The target was a PTS EIIA type-4 domain-containing protein.

Target sequence: MIGILILTHGELANGFLSALKLISGNERQIEGIGLFHETDIEEYKEAVTEKIKDMDQGEGILVFCDIFGASPYNVTAQNFKNLKDVVHYRAVTGVSLPMIIEAVYCRKNMALDVLAQHVQQMGKDGIKELFDTIKRSETNE

Starting minibinder: SREEELRKEAEELIAELRELKEQFEAKYEEYGSQSYADIVDLIDNLIEMAQEDEEEDINDFIEAIIKDLKRALQ

Here is the predicted structure of the unmutated complex.
Amino acid sequence: MIGILILTHGELANGFLSALKLISGNERQIEGIGLFHETDIEEYKEAVTEKIKDMDQGEGILVFCDIFGASPYNVTAQNFKNLKDVVHYRAVTGVSLPMIIEAVYCRKNMALDVLAQHVQQMGKDGIKELFDTIKRSETNE
Amino acid sequence: SREEELRKEAEELIAELRELKEQFEAKYEEYGSQSYADIVDLIDNLIEMAQEDEEEDINDFIEAIIKDLKRALQ
Repeated sequence: MIGILILTHGELANGFLSALKLISGNERQIEGIGLFHETDIEEYKEAVTEKIKDMDQGEGILVFCDIFGASPYNVTAQNFKNLKDVVHYRAVTGVSLPMIIEAVYCRKNMALDVLAQHVQQMGKDGIKELFDTIKRSETNE
Repeated sequence: SREEELRKEAEELIAELRELKEQFEAKYEEYGSQSYADIVDLIDNLIEMAQEDEEEDINDFIEAIIKDLKRALQ
């Protein structure tokens, strides 16, 4: 089973796990690690690396990060050198609840590289602006 | 040689990273957002990685992040 790891600032990862439990019940092989003001960044980097190794069951790890270029993402990128020959992993930024739900469902039938591309696209496709639909529905143009 | 080609590729990536670093440093000075400072730190770590490991998979990894960094500037 592909493991899912959610890396965010503060309590956001716990909020995602809480919402997932409400919608889909208890899911296995999904965990979160928050970054807080008091967190030592080198200890955080180490914790992320060890979590990725511990969760891997041979099908790899899909990592979700909240913000591109922020510390959770940067730590994940920095870990590539140490992990590239040990664990197969992919990382997607801009995490949303629809992305996580899709990952949990589709990881049963998709390999990691395909799953990462799929959930990235699902995250993009899930972003709508209410009034764009109204303009597209006009027939007088 | 293959080793010489990888070293030249890494040097080109480092040059691109240094140029991007200057642009994100300018953004940080103008706007003061911590996100720009965090990206500058990322770029420094990528430069170090390129200098220490002249390997094809490392270079490909850094090149992919460079594309994302260029998008973030636009």

Every structure here, and every gain, loss or unchanged result, was computed rather than measured.

## Round 1: Positions 38, 42 and 72

We begin with three replacements in the binder, Asp38→Gln/Leu42→Arg/Ala72→Phe. On helix 2, Asp38 made a backbone hydrogen bond with the target's Asn74, and Leu42 rested against that same residue. Ala72, on helix 3, only grazed target Phe68.

The predicted effect was strongly negative, and the starting design remained the current lead. The variant could not be placed reliably on the target, so we have no new contacts to inspect. A charged arginine may have suited leucine's packing site poorly, but any of the three could have been responsible.

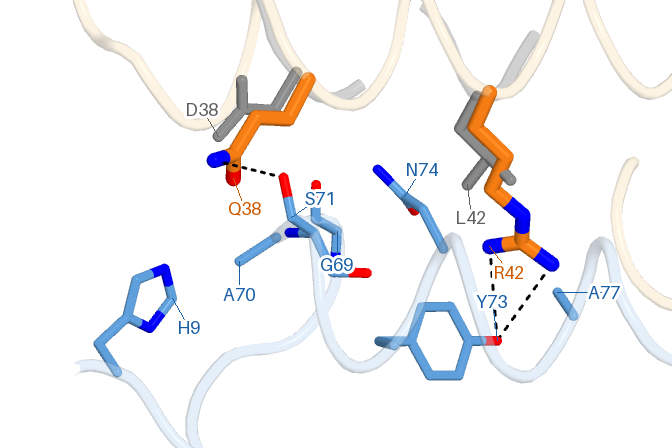
Leu42→Arg and Asp38→Gln are shown with old side chains in gray, new ones in orange, and target residues including Tyr73 and Asn74 in blue. Here and below, any dashes link polar atoms that lie close in one sampled model; the text counts only contacts that most of the models share.

## Round 2: Positions 39, 45 and 58

Next came Ile39→Met/Asn45→Gln/Ile58→Tyr. From helix 2, Ile39 touched target Gly69 and Asn45 touched target Gln78. From helix 3, Ile58 lay against the target's Phe80 and Lys84.

Predicted affinity was much lower, and the set was dropped. All three positions kept their partners, and Met39 also reached target Phe68. Elsewhere, binder Met49 gained target Phe80, but binder Asp53 lost its salt bridge to Lys81 and binder Leu69 lost Phe68. Perhaps the longer side chains shifted how the helices sat.

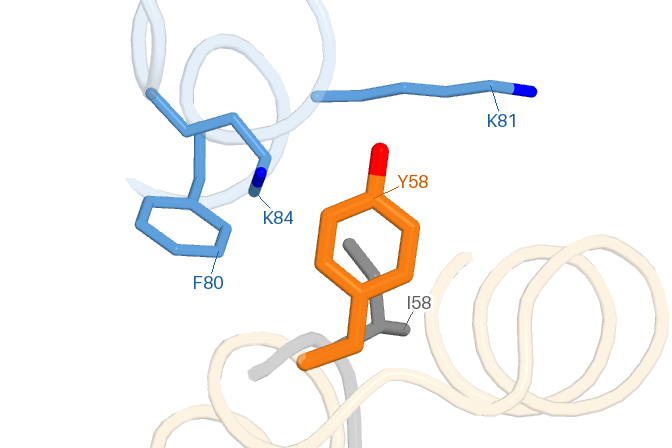
Ile58→Tyr appears beside target Phe80, Lys81 and Lys84.

## Round 3: Position 72

Now consider a single replacement, Ala72→Glu, at the helix 3 position that just brushed target Phe68.

It was predicted to be tolerated, with essentially no change, and the current lead stayed as it was. Glutamate did make fuller contact with the ring, presumably through its methylene groups. That gain may have been offset by the cost of bringing a charge near a nonpolar surface.

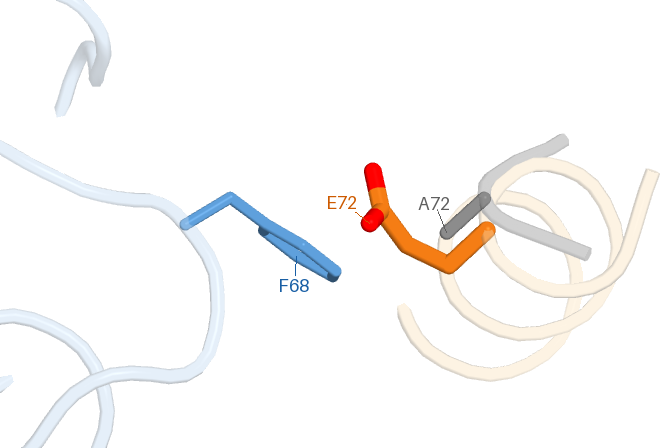
Ala72→Glu is shown with target Phe68.

## Round 4: Positions 42 and 53

Leu42→Ala/Asp53→Gly trimmed two residues. Leu42 had leaned on target Asn74, while Asp53, in the loop between helices 2 and 3, had both touched target Lys81 and formed a salt bridge with it.

The pair was predicted to be severely damaging and was set aside. Ala42 still met Asn74, but Gly53 scarcely reached Lys81, which binder Met49 now contacted. The missing salt bridge, a smaller nonpolar surface and a floppier loop were all plausible causes.

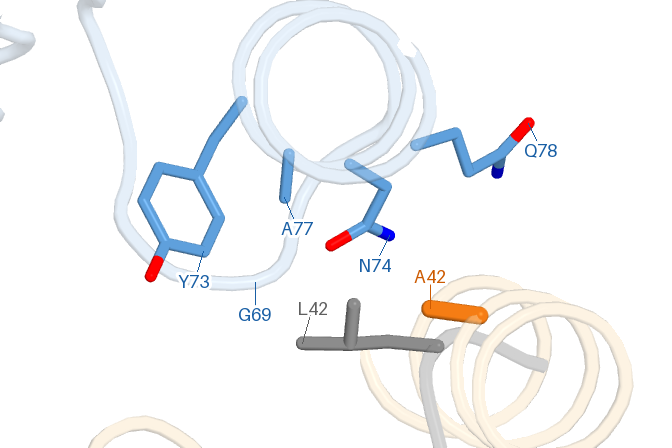
Leu42→Ala is drawn among target residues including Tyr73, Asn74 and Ala77.

## Round 5: Positions 38 and 68

Two binder aspartates changed in Asp38→Glu/Asp68→Phe. The first had supplied the backbone hydrogen bond to target Asn74. The second, on helix 3, had sat against the target's Phe68.

Predicted affinity came out far lower, so neither was kept. No dependable bound arrangement emerged, which left the cause open. You might expect two phenylalanines to pair well, but this round could not show whether they did.

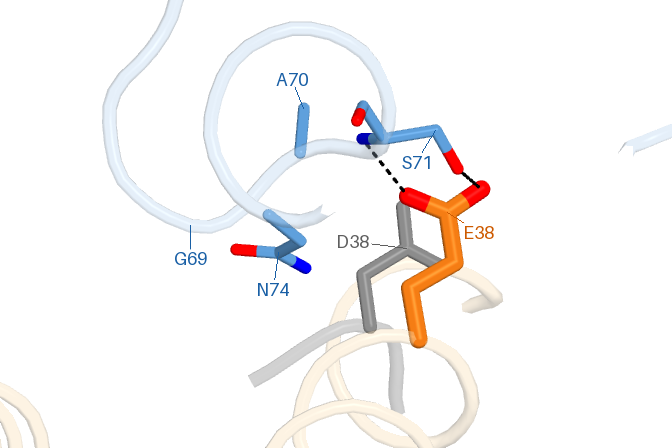
Asp38→Glu is shown near target Gly69, Ala70, Ser71 and Asn74.

## Round 6: Position 49

Met49→His changed a helix 2 residue that made only glancing contact with the target's Ala77 and Gln78.

Here the predicted effect was large and negative, and methionine stayed. Histidine's contacts were just as faint, now with target Gln78 and Lys81, so they did little to explain the result. Possibly a rigid, polar ring fitted this space less well than a flexible, nonpolar chain.

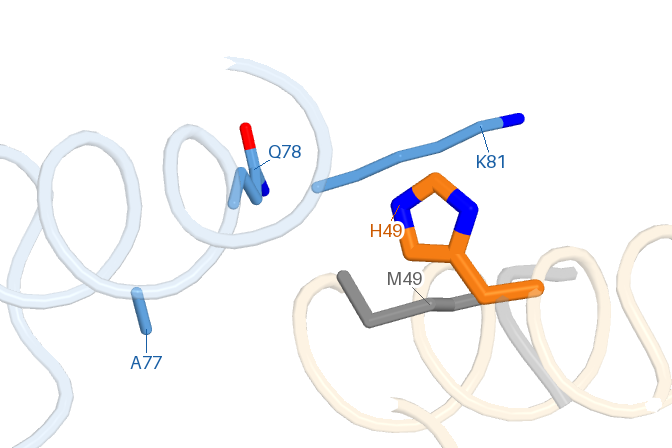
Met49→His appears with target Ala77, Gln78 and Lys81.

## Round 7: Position 45

One turn back along helix 2, Asn45→Ile put a branched hydrocarbon where a small amide had rested on target Gln78.

This was predicted to be advantageous, and the variant became the current lead. Ile45 kept Gln78 and added target Asn74. Notice that both partners were polar: such residues still have carbon atoms to pack against. Isoleucine probably covered them better, and it may also have favored the helix more than asparagine did.

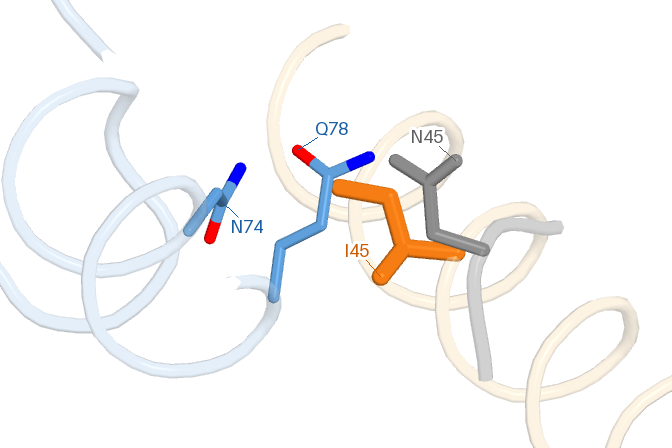
Asn45→Ile is shown alongside target Asn74 and Gln78.

## Round 8: Positions 61 and 72

With Ile45 in place, helix 3 received Phe61→Met/Ala72→Glu. Phe61 had lain against target Ala77 and Phe80, and Ala72 had skimmed target Phe68.

Predicted affinity was higher, and both replacements joined the current lead. Met61 held the same two partners, while Glu72 settled against Phe68. Elsewhere, binder Met49 gained target Gln78 and binder Asp57 gained Phe80, although Ile45 lost target Asn74.

Recall that Glu72 alone had been neutral. That pointed toward methionine, whose flexibility may have let its neighbors seat better. But Met61 was never tried alone, and the background had changed since round 3.

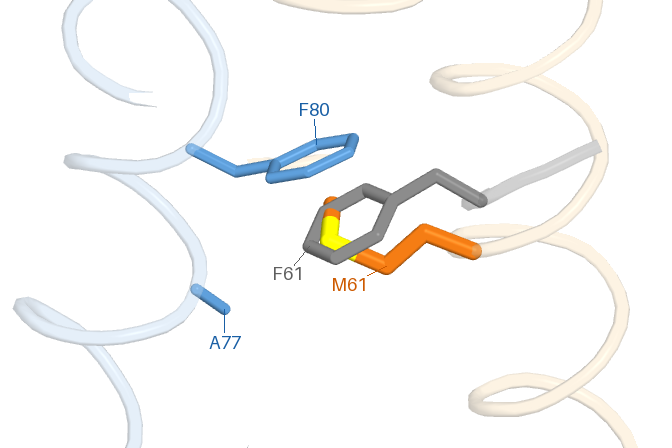
Phe61→Met is drawn with target Ala77 and Phe80.

## Round 9: Position 53

Back in the loop, Asp53→Tyr exchanged the acid that touched and charge-paired with target Lys81 for an aromatic ring.

The predicted effect was about neutral, and the current lead kept its aspartate. Tyr53 still lay against Lys81, but the salt bridge went, as did the one from binder Glu52. Binder Asp57 also came near the like-charged target Asp85. A ring lying along the lysine chain may have made up for those costs.

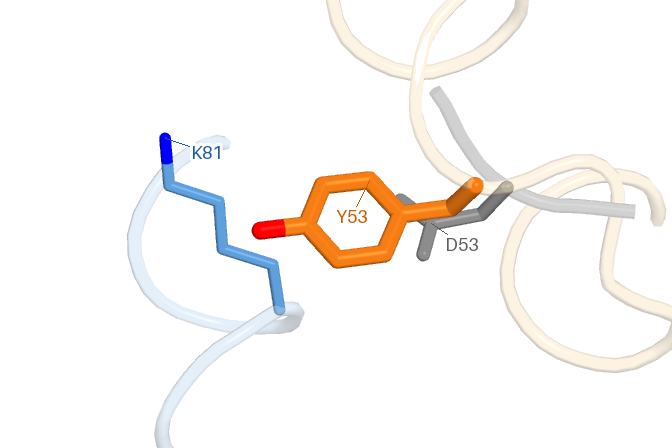
Asp53→Tyr is shown next to target Lys81.

## Round 10: Positions 49 and 69

Met49→Ile/Leu69→Ile introduced two isoleucines. Met49 had been resting on target Gln78, and Leu69, on helix 3, on target Phe68.

Together they were predicted to be damaging and were not carried forward. Ile69 retained Phe68, but Ile49 hardly reached Gln78. Binder Leu42 gained Phe68, while binder Asp38 lost its hydrogen bond to target Asn74 and Ile39 lost target Gly69. Since both positions stayed nonpolar, the likely issue was shape, with isoleucine branching close to the backbone.

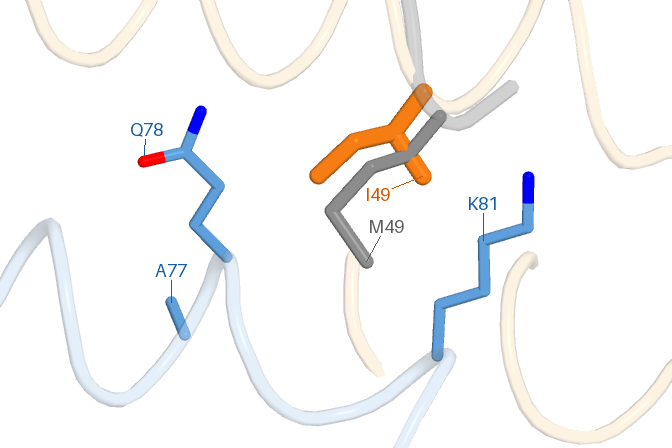
Met49→Ile appears near target Ala77, Gln78 and Lys81.

## Round 11: Positions 61 and 72

Met61→Val/Glu72→Trp shrank one side chain and enlarged another. Met61 had spanned target Ala77 and Phe80, and Glu72 had touched target Phe68.

The result was a much lower predicted affinity, leaving the current lead unchanged. Trp72 met Phe68, but Val61 reached only Phe80. The binder's Ile39 and Met49 also lost target Gly69 and Gln78, respectively. Valine may have been too short, tryptophan too bulky, or both.

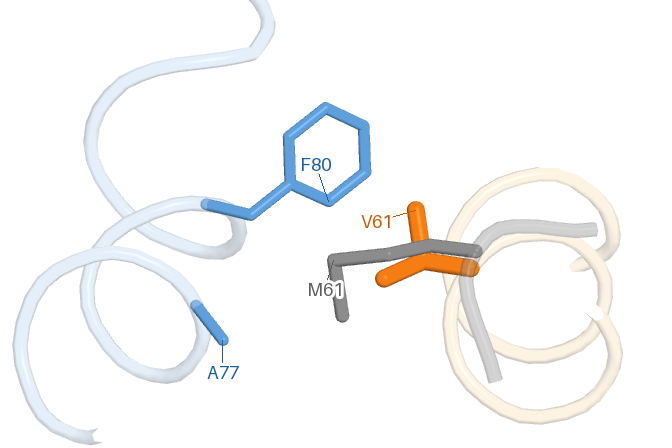
Met61→Val is shown facing target Ala77 and Phe80.

## Round 12: Position 65

Ile65→Leu swapped one isomer for another on helix 3, where isoleucine had been in contact with target Phe68.

It was predicted to be highly damaging and was discarded. Leu65 kept Phe68 and added target Tyr73. However, binder Leu42 lost Tyr73, Met61 lost target Ala77, and Asp57 approached the negative charge of target Asp85. Moving one methyl group apparently disturbed the surrounding fit, so the new contact came at the neighbors' expense.

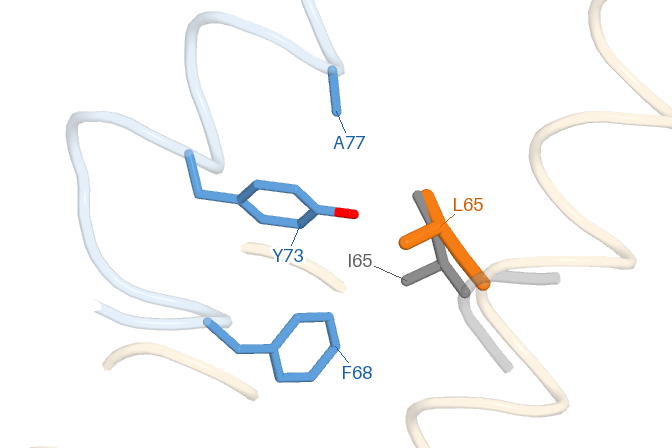
Ile65→Leu is drawn with target Phe68, Tyr73 and Ala77.

## Round 13: Positions 42 and 55

Leu42→Lys/Glu55→Arg brought in two positive charges. Leu42 had nestled against target Tyr73 and Asn74, and the loop residue Glu55 had formed a salt bridge with target Lys84.

The predicted effect was sharply negative, and the current lead stood. With no trustworthy model of the complex, we can only reason from chemistry. Lysine may have put a charge into a site suited to hydrocarbon, and arginine could not have paired with Lys84 as glutamate had.

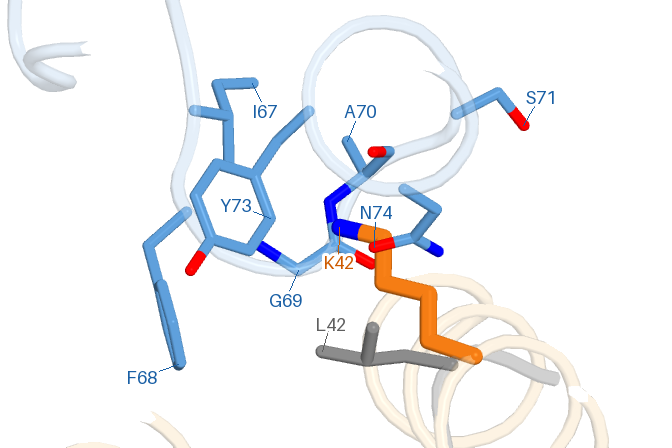
Leu42→Lys is shown near target Phe68, Tyr73 and Asn74, with the variant laid onto the earlier design's pose.

## Round 14: Positions 38 and 57

Then came Asp38→Leu/Asp57→Glu. Asp38 had made the backbone hydrogen bond to target Asn74. Asp57, on helix 3, had touched target Phe80 and Lys84, forming a salt bridge with the latter.

Predicted affinity was lower, and both aspartates stayed. Leu38 touched target Ala70 but gave up the hydrogen bond, and the binder's Ile39 and Leu42 rearranged their contacts around target Phe68 and Gly69. Glu57 kept its partners but sat close to target Asp85. Either the lost bond or that repulsion could have contributed.

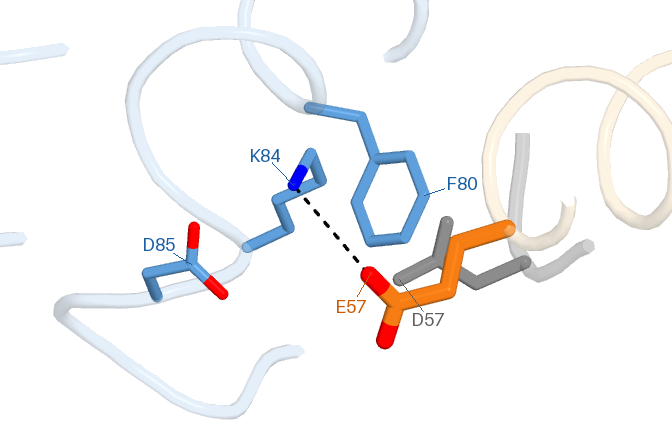
Asp57→Glu appears beside target Phe80, Lys84 and Asp85.

## Round 15: Positions 42, 53 and 55

Leu42→Phe/Asp53→Glu/Glu55→Arg altered helix 2 and the loop together. Leu42 had covered target Tyr73 and Asn74, while Asp53 and Glu55 had paired with target Lys81 and Lys84, respectively.

This combination was predicted to be damaging and was left behind. Phe42 added target Ala77, and Arg55 hydrogen-bonded to the backbone of Lys81. But both loop salt bridges disappeared, along with binder Asp38's bond to Asn74 and binder Ile58's contact with Lys84. Those losses seemed to outweigh the additions.

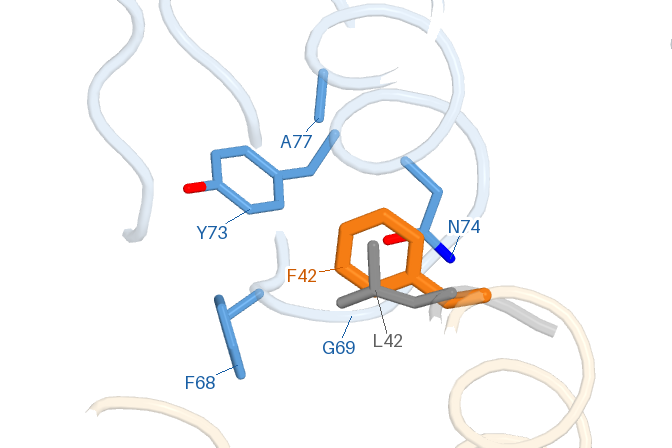
Leu42→Phe is shown among target residues including Tyr73, Asn74 and Ala77.

## Round 16: Positions 68 and 69

Asp68→Glu/Leu69→Gln changed two neighbors on the binder's helix 3, both of which had pressed against the target's Phe68.

Compared with the current lead, predicted affinity was far lower, and neither was retained. Gln69 still met the ring, but Glu68 had no lasting target contact. The binder's Asp38, Ile39 and Leu42 changed contacts along the target loop, and both the hydrogen bond to target Asn74 and Glu52's salt bridge to target Lys81 were lost. One likely factor was poorer nonpolar cover for Phe68.

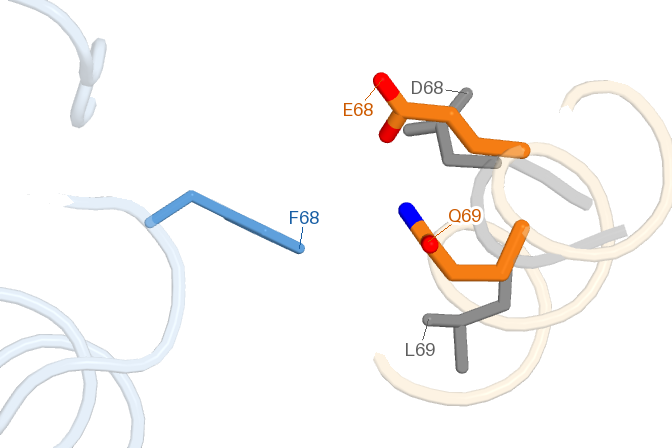
Leu69→Gln and Asp68→Glu are shown with target Phe68, with the old binder laid onto the new pose.

## Round 17: Positions 12, 35 and 71

Glu12→Arg/Ser35→Leu/Arg71→Glu placed one replacement on each of the binder's three helices. None of the old residues had made sustained contact with the target.

The predicted effect was positive, and all three entered the current lead. Leu35 lay against target Ile67 and Ala70, while Arg12 and Glu71 found no steady partner on the target. Extending the nonpolar interface was the simplest explanation, although the two charge reversals could have helped indirectly, and their share was not isolated.

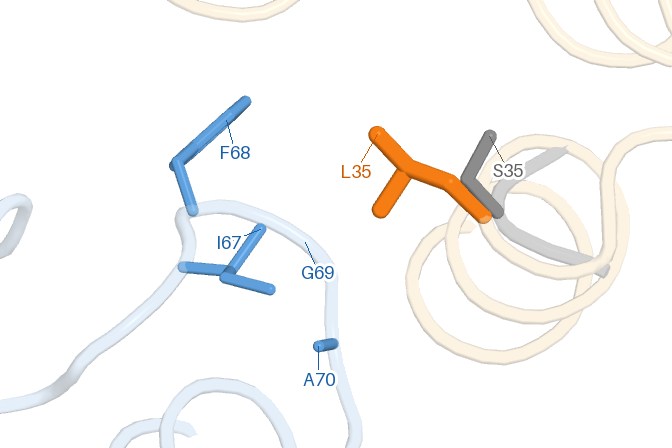
Ser35→Leu is drawn with target Ile67, Phe68, Gly69 and Ala70.

## What the predictions favored

That brings us to the best design overall, whose predicted affinity was much higher than that of the starting binder. It carried Glu12→Arg/Ser35→Leu/Asn45→Ile/Phe61→Met/Arg71→Glu/Ala72→Glu.

Final sequence: SREEELRKEAERLIAELRELKEQFEAKYEEYGSQLYADIVDLIDILIEMAQEDEEEDINDMIEAIIKDLKEELQ

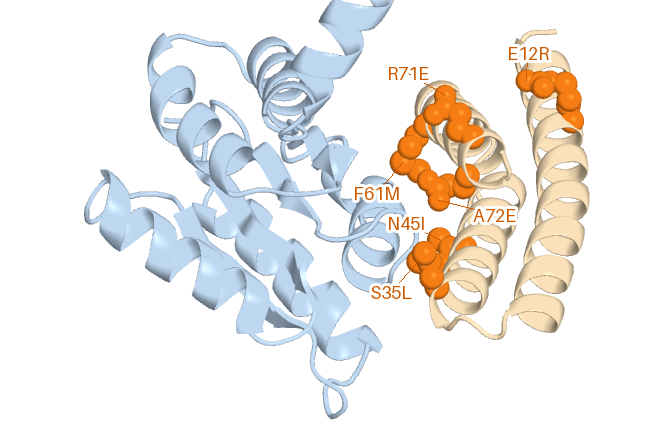
The whole final complex is shown with the target in pale blue, the binder in pale orange, and side chains that differ from the start as orange spheres.

So what did this target want? Around its loop from Ile67 to Ala70, the predictions favored largely nonpolar cover, from the binder's Leu35, Ile39 and Leu69, with isoleucine retained at 65. Binder Asp68 and Glu72 also met target Phe68, though alanine had served about equally well at 72.

Along the target helix from Tyr73 to Phe80, they favored nonpolar side chains of particular shapes: the binder's Leu42 and Ile45, and flexible methionines at 49 and 61. Binder Asp38 added a backbone hydrogen bond to Asn74. Every variant that replaced Asp38 or Leu42 fared worse, although each carried other replacements too.

Opposite the target's Lys81 and Lys84, the favored design kept an acidic cluster of Glu52, Asp53, Glu55 and Asp57, with Ile58 packed alongside. The salt bridges to Lys81 appeared replaceable, since tyrosine was tolerated at 53.

As for what to avoid, the clearest predicted penalties were for histidine at binder position 49 and leucine at 65. Combined replacements also cast doubt on positive charge at 42 or 55, glycine at 53, valine at 61 and glutamine at 69. Overall, the predictions favored adding well-fitted nonpolar contact while leaving most of the existing interface in place.